# Reshaping a nanobody against an archaeal DUF5611 protein

An isoleucine on one of the target's helices lay at the heart of the binding site, ringed by side chains from every CDR loop of the starting nanobody. The target was a DUF5611 domain-containing protein from a Methanomassiliicoccales archaeon. All structures and outcomes described here were computed, and none was measured experimentally.

Target sequence: MMEYDIKRGHFKNIESDGLKDMLTEFFGGYQEDGDTLIANYGAMIEMRVKVLSKSSLVVETKTDTNVSDDVAMDTIRKFNKFLESATGLNSKQRRDRLSKKAKEGKL

Starting nanobody: QVQLQESGGGLVQPGGSLRLSCAASGSVIKFSDVGWYRQAPGKQREPVAISYVFGPPEYAEPVKGRFTISRDNAQNKVYLQMNSLKPEDTAVYYCWLDLGLTGTESWGQGTQVTVSS

The predicted pose of the binder on its target:
């Protein structure tokens, strides 16, 4: 389970039906489980996403690692594009923020 | 949780070569940015070479042209070929992996590389 920052001013992209529309656009649809949205695509057997706050999105994935390299790459590309659309941060920016938090959390 | 194990470190003379290997638990390299960091005594851990899922590898300026990162997704391994080694390359070298999808970062235990005449 990972907590991702939402870039300032980007919560508008996911509020109301925005997150649901993105799941449909990137993964072909979604299911609802309370306040959690569920999708699947390629190697990602299940992705659970929940808005934690105006600045934070929680994502959990279950992955089938027994897939071809092409399926793995396509899945990662879609996941990264979805997260960039939802958070306003690209893969490097998300990684850099998570690395900073991990170092601070060790204290 | 991904476990990483480095091998191939050791003592080598200046101008020599070493090949570092990193084995990952599970079939995860295909989903991951992977790479090598190093830490010399009294210094901060610094990136050496990164192989991204997408795009070309990145190298730290002091190692460009001398070091080559590669990956073997089928065998779930990452390699660092280190040529023309210099005393300033002396450090503990760490395998690093950032698993895609949920972005979980993992580190190996490190392997010592010593370049000494």
């Amino acid at each position: 389970m990972m907590e991702y920052d939402i870039k300032r001013g980007h919560f508008k992209n996911i509020e109301s039906d925005g997150l649901k529309d993105m799941l449909t656009e990137f993964f072909g649809g979604y299911q609802e489980d309370g306040d959690t949205l569920i999708a699947n695509y390629g190697a990602m057997i299940e992705m659970r996403v929940k808005v934690l706050s105006k600045s934070s999105l929680v994502v959990e994935t279950k992955t089938d690692t027994n897939v071809s390299d092409d399926v793995a790459m396509d899945t990662i590309r879609k996941f990264n594009k979805f997260l960039e659309s939802a958070t306003g941060l690209n893969s490097k920016q998300r990684r850099d923020r998570l690395s900073k938090k991990a170092k601070e959390g060790k204290l | 949780q991904v476990q990483l194990q480095e091998s191939g470190g050791g003592l080598v003379q200046p101008g020599g070569s070493l090949r570092l290997s990193c084995a990952a638990s599970g079939s995860v390299i295909k989903f991951s940015d992977v790479g090598w960091y190093r830490q010399a005594p009294g210094k901060q851990r610094e990136p050496v070479a990164i192989s991204y899922v997408f795009g070309p590898p990145e190298y730290a300026e002091p190692v460009k042209g001398r070091f080559t990162i590669s990956r073997d997704n089928a065998q779930n391994k990452v390699y660092l070929q280190m040529n023309s080694l210099k005393p300033e390359d002396t450090a503990v070298y760490y395998c690093w992996l950032d698993l895609g999808l949920t972005g979980t970062e993992s580190w190996g235990q490190g392997t010592q590389v010593t370049v000494s005449s």

Residues are numbered sequentially along each chain, without an antibody numbering scheme. The isoleucine was target Ile76, and the site extended from it to strands bearing Tyr4 and Thr61, a loop around Thr65 and a helix bearing Arg95. Each round modified the best design so far, the current lead, and was compared with it.

## 1. G100A in CDR3

The first mutation added a methyl group to binder Gly100, which had no steady contact with the target. The design ranked far better and became the current lead. Ala100 packed against target Ile76, while binder Glu105 replaced Asp33 as a salt-bridge partner of target Arg95. The methyl may have filled a small gap, and replacing glycine may also have steadied the loop.

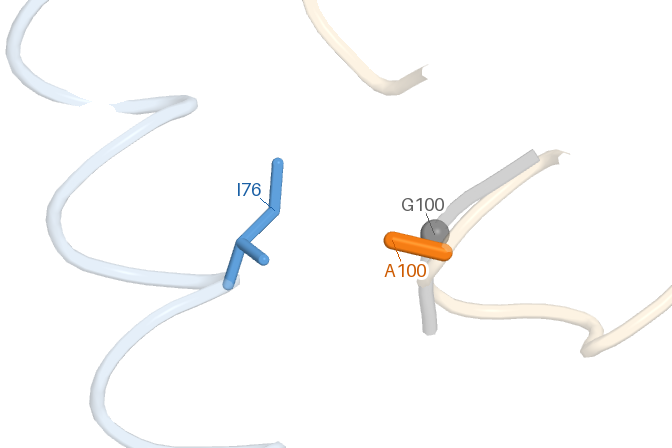
G100A beside target Ile76, with the old side chain in gray, the new one in orange and target residues in blue. These views use one predicted model apiece and draw its polar contacts as dashes; the description keeps to bonds found in a majority of the models.

## 2. D98W in CDR3

Binder Asp98, which formed a salt bridge with target Arg95, was changed to tryptophan. This brought a predicted gain and was carried forward. Trp98 lay against target Arg95 and Leu98, suggesting that a broad ring covering their nonpolar parts was worth more than the charge pair. The gain came even though Ala100 lost its contact with Ile76 and Glu105 its salt bridge.

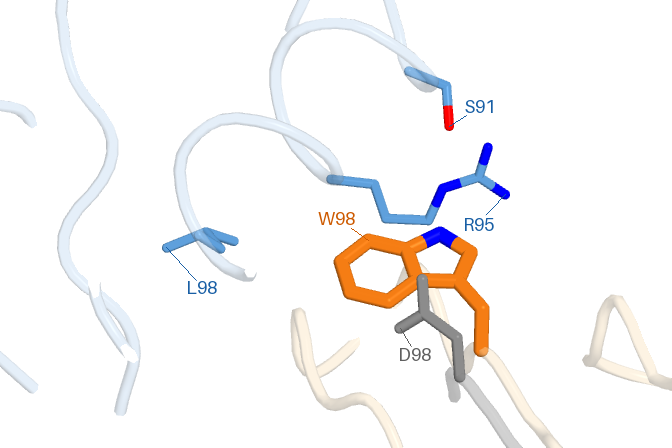
D98W with target Ser91, Arg95 and Leu98.

## 3. V53W in CDR2

Tryptophan was next placed at binder Val53, which rested on target Ile76. The variant ranked worse and was set aside. Trp53 kept that contact and reached target Met73, so the contacts alone did not explain the loss. The ring may have been awkward to accommodate so close to the helix.

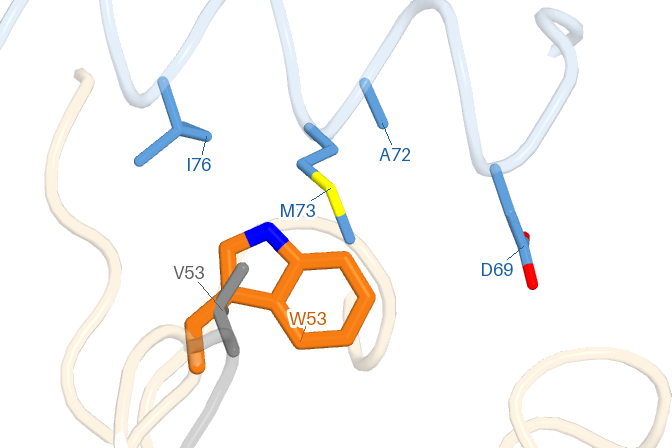
V53W with target Asp69, Ala72, Met73 and Ile76.

## 4. L101M in CDR3

Binder Leu101 packed against target Thr75 and Phe79, and its backbone hydrogen-bonded to Thr61. With methionine in its place the ranking was essentially unchanged, and the current lead kept leucine. Met101 preserved these interactions and added target Met44, while binder Phe31 lost touch with target Val67. This hydrophobic patch apparently accepted either aliphatic side chain.

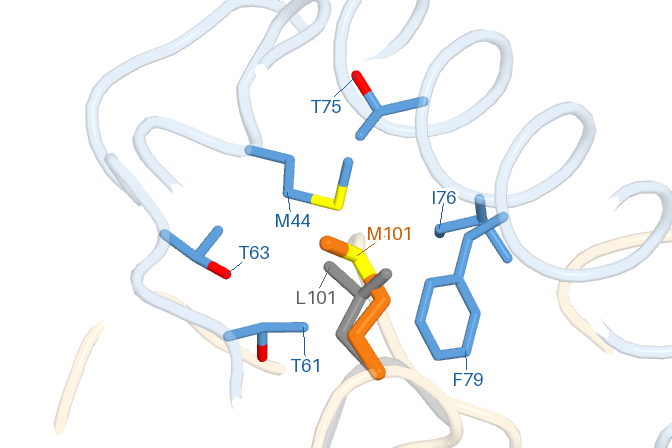
L101M among target Met44, Thr61, Thr75 and Phe79.

## 5. F31R in CDR1

Arginine replaced binder Phe31, whose ring sat among target Ala43, Thr63, Thr65, Val67, Ala72 and Ile76. A large predicted loss followed, and the mutation was dropped. Arg31 formed a salt bridge with target Asp69 and hydrogen bonds to the Thr65 and Val67 backbone, but retained only Ala72 of the original packing. The nanobody shifted, and binder Lys30 lost its own bonds to that backbone. The new polar interactions probably could not compensate for vacating the pocket.

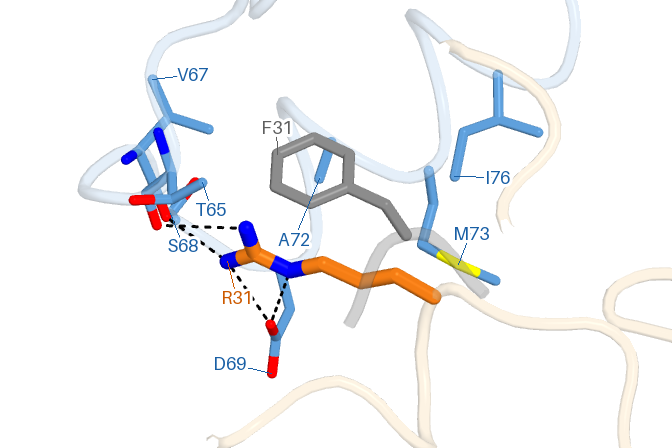
F31R with target Thr65, Val67, Asp69, Ala72 and Ile76.

## 6. G26I in CDR1

This round put isoleucine at binder Gly26, a residue with no stable target contact. The design ranked about level with the current lead, which was retained. Ile26 also failed to engage the target, so its added hydrophobic surface presumably had nothing to cover.

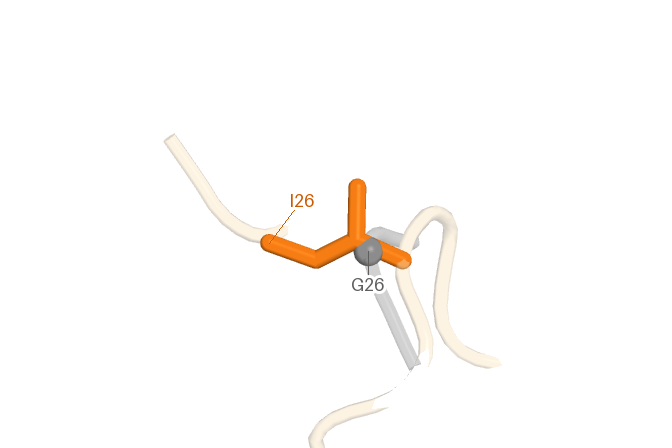
G26I, with no target residue near enough to be drawn.

## 7. G103F in CDR3

Binder Gly103, which only grazed target Met2, Tyr4 and Leu98, became phenylalanine. There was no appreciable predicted gain or loss, and glycine stayed. Phe103 packed against those residues as well as Arg94 and Arg95, but binder Trp96 lost its contact with Arg95 and Glu105 its hydrogen bond to target Ser99. These changes may have cancelled out.

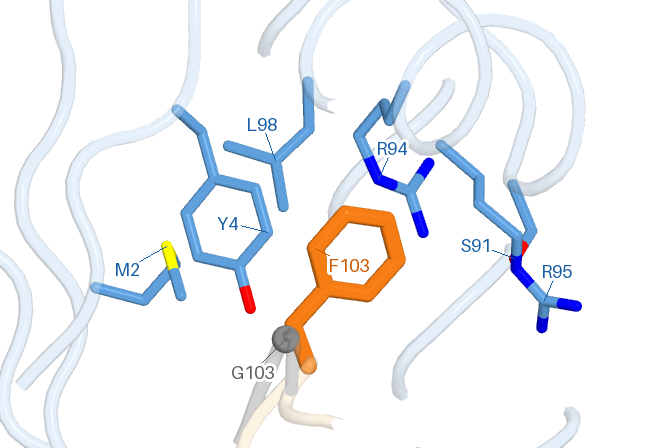
G103F with target Met2, Tyr4, Arg94, Arg95 and Leu98.

## 8. F31Y in CDR1

Tyrosine added a hydroxyl to binder Phe31, in the pocket between target Ala43, Thr63 and Ile76. The result ranked worse and was not kept. Tyr31 preserved most of the packing and hydrogen-bonded to the backbone of target Asp64, but Val67 fell out of contact and binder Lys30 lost its bond to Thr65. Accommodating the hydroxyl probably disturbed a close fit.

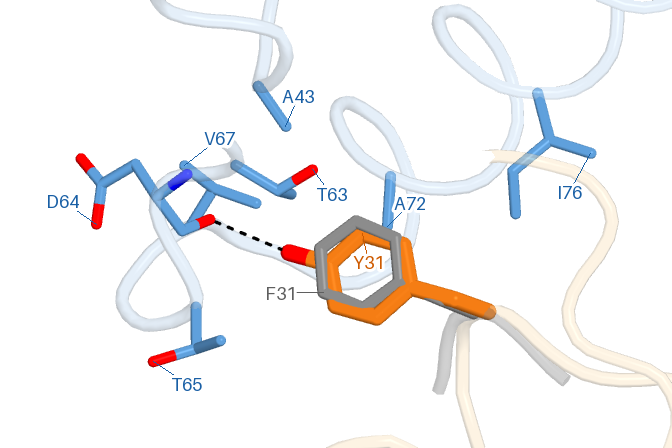
F31Y with target Ala43, Thr63, Asp64, Val67 and Ile76.

## 9. L101P in CDR3

Proline was substituted for binder Leu101, the residue lying on target Thr75 and Phe79. The predicted loss was large, and the current lead stood. Pro101 kept the backbone hydrogen bond to Thr61 and touched Ile76, but reached neither Thr75 nor Phe79. Since methionine had been tolerated, the position seemed to need a longer hydrophobic side chain, although proline may also have strained the loop.

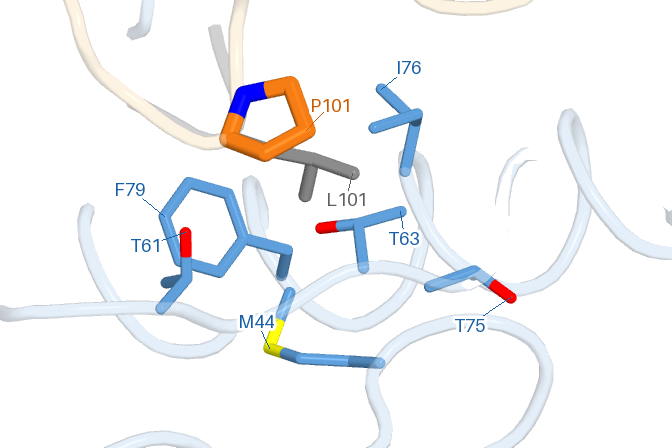
L101P with target Thr61, Thr75, Ile76 and Phe79.

## 10. T102I in CDR3

Binder Thr102, in marginal contact with target Met2, Tyr4 and Thr61, was exchanged for isoleucine. The ranking hardly moved, so threonine remained. Ile102 touched the same residues just as lightly, suggesting that this side chain contributed little.

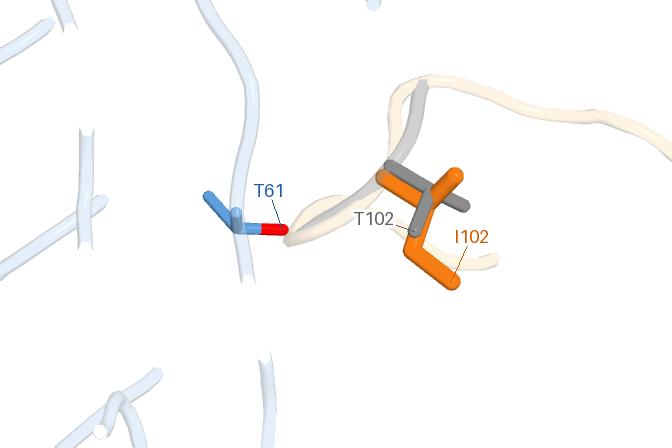
T102I near target Thr61.

## 11. S27N and F31N in CDR1

Asparagine replaced both binder Ser27, which brushed target Thr65, and Phe31, which filled the pocket beside Ile76. Together they produced a predicted loss, and neither was adopted. Asn27 packed on Thr65 and hydrogen-bonded to its backbone, whereas Asn31 touched only Ile76. Losing the ring was the likelier cause, given the earlier results at position 31, but the mutations were not tested separately.

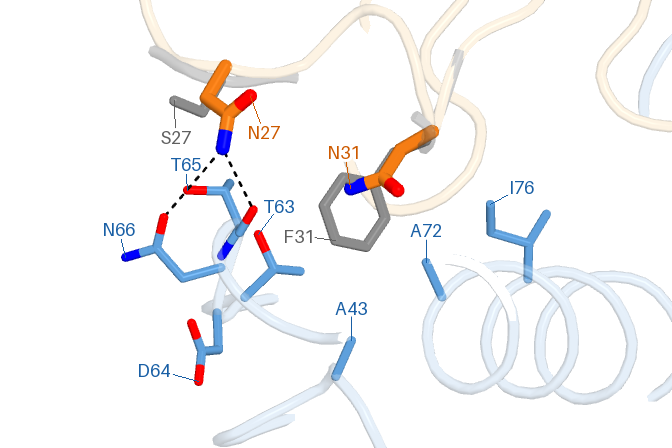
F31N and S27N with target Ala43, Thr63, Thr65, Ala72 and Ile76.

## 12. W98E in CDR3

Binder Trp98, which covered target Arg95 and Leu98, was mutated to glutamate. This design ranked worse, leaving tryptophan in place. Glu98 made a salt bridge with Arg95, as did binder Asp33, but the packing against Leu98 disappeared and binder Trp96 parted from Arg95. Both acidic residues had now ranked below tryptophan, supporting the inference that coverage mattered more here than complementary charge.

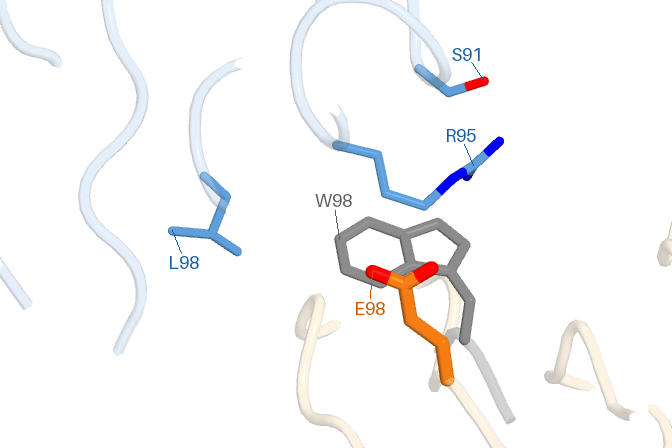
W98E with target Ser91, Arg95 and Leu98.

## 13. K30S in CDR1

Binder Lys30 hydrogen-bonded to the backbone of target Thr65 and Val67 and leaned on Ala72. Shortening it to serine left the ranking much as it was, and the current lead kept lysine. Ser30 formed a hydrogen bond with target Asp69 instead, so one polar arrangement could apparently stand in for another.

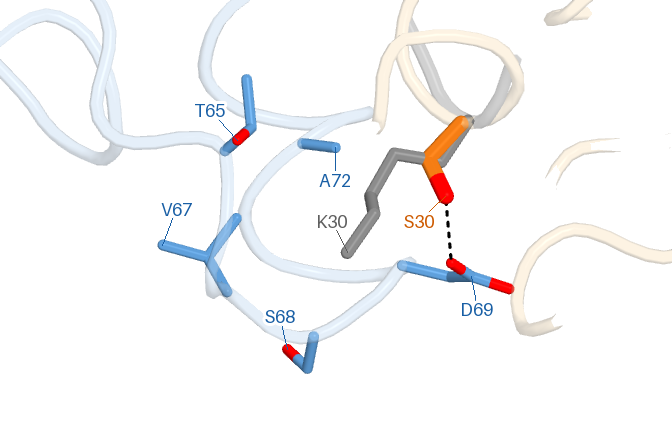
K30S with target Thr65, Val67, Asp69 and Ala72.

## 14. F54L in CDR2 and G103S in CDR3

Leucine replaced binder Phe54, which lay across target Met73, Ile76 and Arg77, and serine replaced Gly103, which skimmed target Met2, Tyr4 and Leu98. The combination ranked better and became the current lead. Leu54 kept the same helix contacts, while Ser103 packed against Met2 and Tyr4 and hydrogen-bonded to Tyr4. Elsewhere, binder Val53 reached Met73, Ala100 returned to Ile76 and Asp33 paired with Arg95. A closer fit on the helix, the new hydrogen bond or both could have produced the gain.

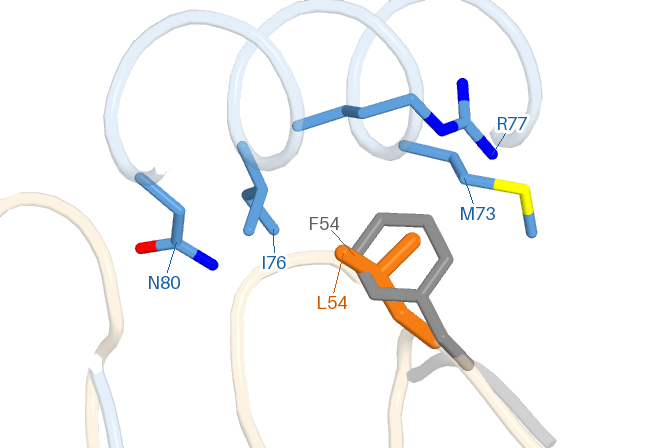
F54L with target Met73, Ile76, Arg77 and Asn80.

## 15. S103M in CDR3

Methionine was tried at binder Ser103, which touched target Met2 and hydrogen-bonded to Tyr4. The outcome was a predicted loss, and serine was retained. Met103 packed against Met2, Tyr4 and Leu98 without the hydrogen bond, while binder Ala100 lost contact with Ile76 and Leu101 with Thr75. As with phenylalanine, extra bulk brought no benefit, suggesting that a small polar residue suited this position.

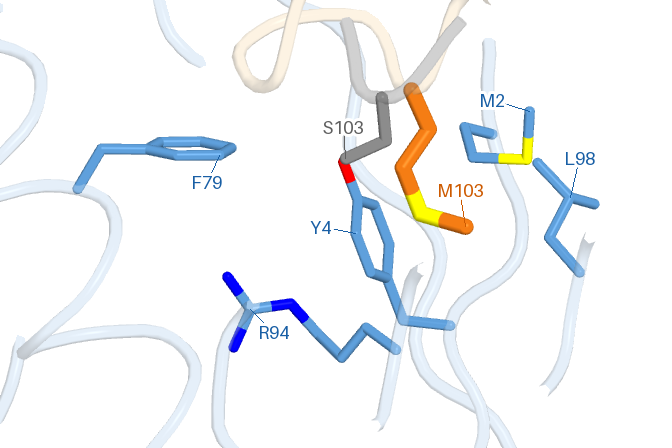
S103M with target Met2, Tyr4 and Leu98.

## 16. L54K in CDR2 and E105K in CDR3

Lysines were introduced at binder Leu54, which packed on target Met73, Ile76 and Arg77, and at Glu105, which scarcely touched target Ser99. The pair ranked far worse and was discarded. Lys54 kept only Met73, Lys105 remained marginal, and binder Trp96 lost contact with Arg95. Reduced helix packing and added positive charge near target Arg77 and Arg95 were plausible causes, but neither mutation was isolated.

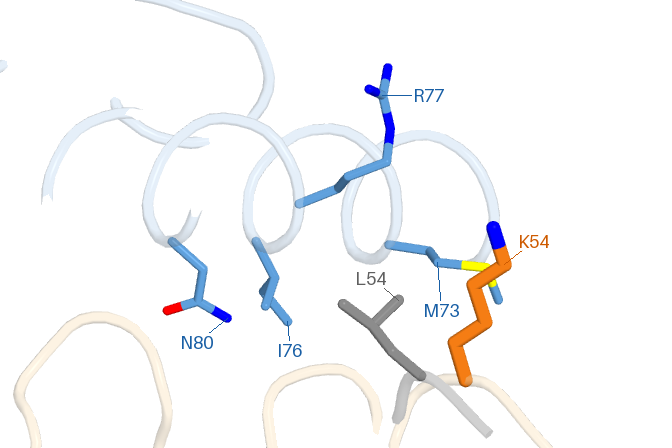
L54K with target Met73, Ile76, Arg77 and Asn80.

## The resulting design and what the target favors

The best design overall came from round 14 and carried F54L, D98W, G100A and G103S. It ranked far better than the starting nanobody, and its interface was predicted with confidence.

Final nanobody: QVQLQESGGGLVQPGGSLRLSCAASGSVIKFSDVGWYRQAPGKQREPVAISYVLGPPEYAEPVKGRFTISRDNAQNKVYLQMNSLKPEDTAVYYCWLWLALTSTESWGQGTQVTVSS

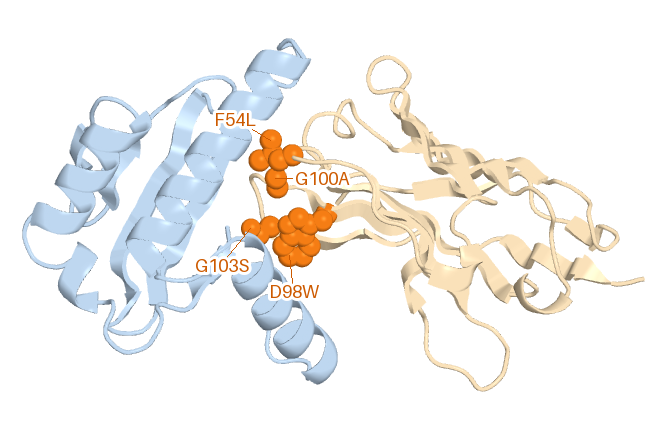
The final complex, with the target in pale blue, the binder in pale orange and side chains that differ from the start as orange spheres.

The predictions favored a close hydrophobic fit around target Ile76. On the binder, this meant phenylalanine at 31, alanine rather than glycine at 100, and leucine or methionine at 101 to reach target Thr75 and Phe79. Valine at 53 and a hydrophobic residue at 54 covered the helix, although leucine's advantage over phenylalanine at 54 was not established alone. Toward the edges, they favored tryptophan at 98 over target Arg95 and Leu98, and a small hydrogen-bonding residue at 103 beside target Tyr4. Binder positions 26, 30 and 102 tolerated the substitutions tried, without benefit.

The predictions argued against polar or charged replacements at 31, tryptophan at 53, proline at 101, acids at 98, methionine in place of serine at 103, and lysines at 54 and 105 together. Additional contacts did not guarantee a better rank, and new salt bridges did not make up for lost packing.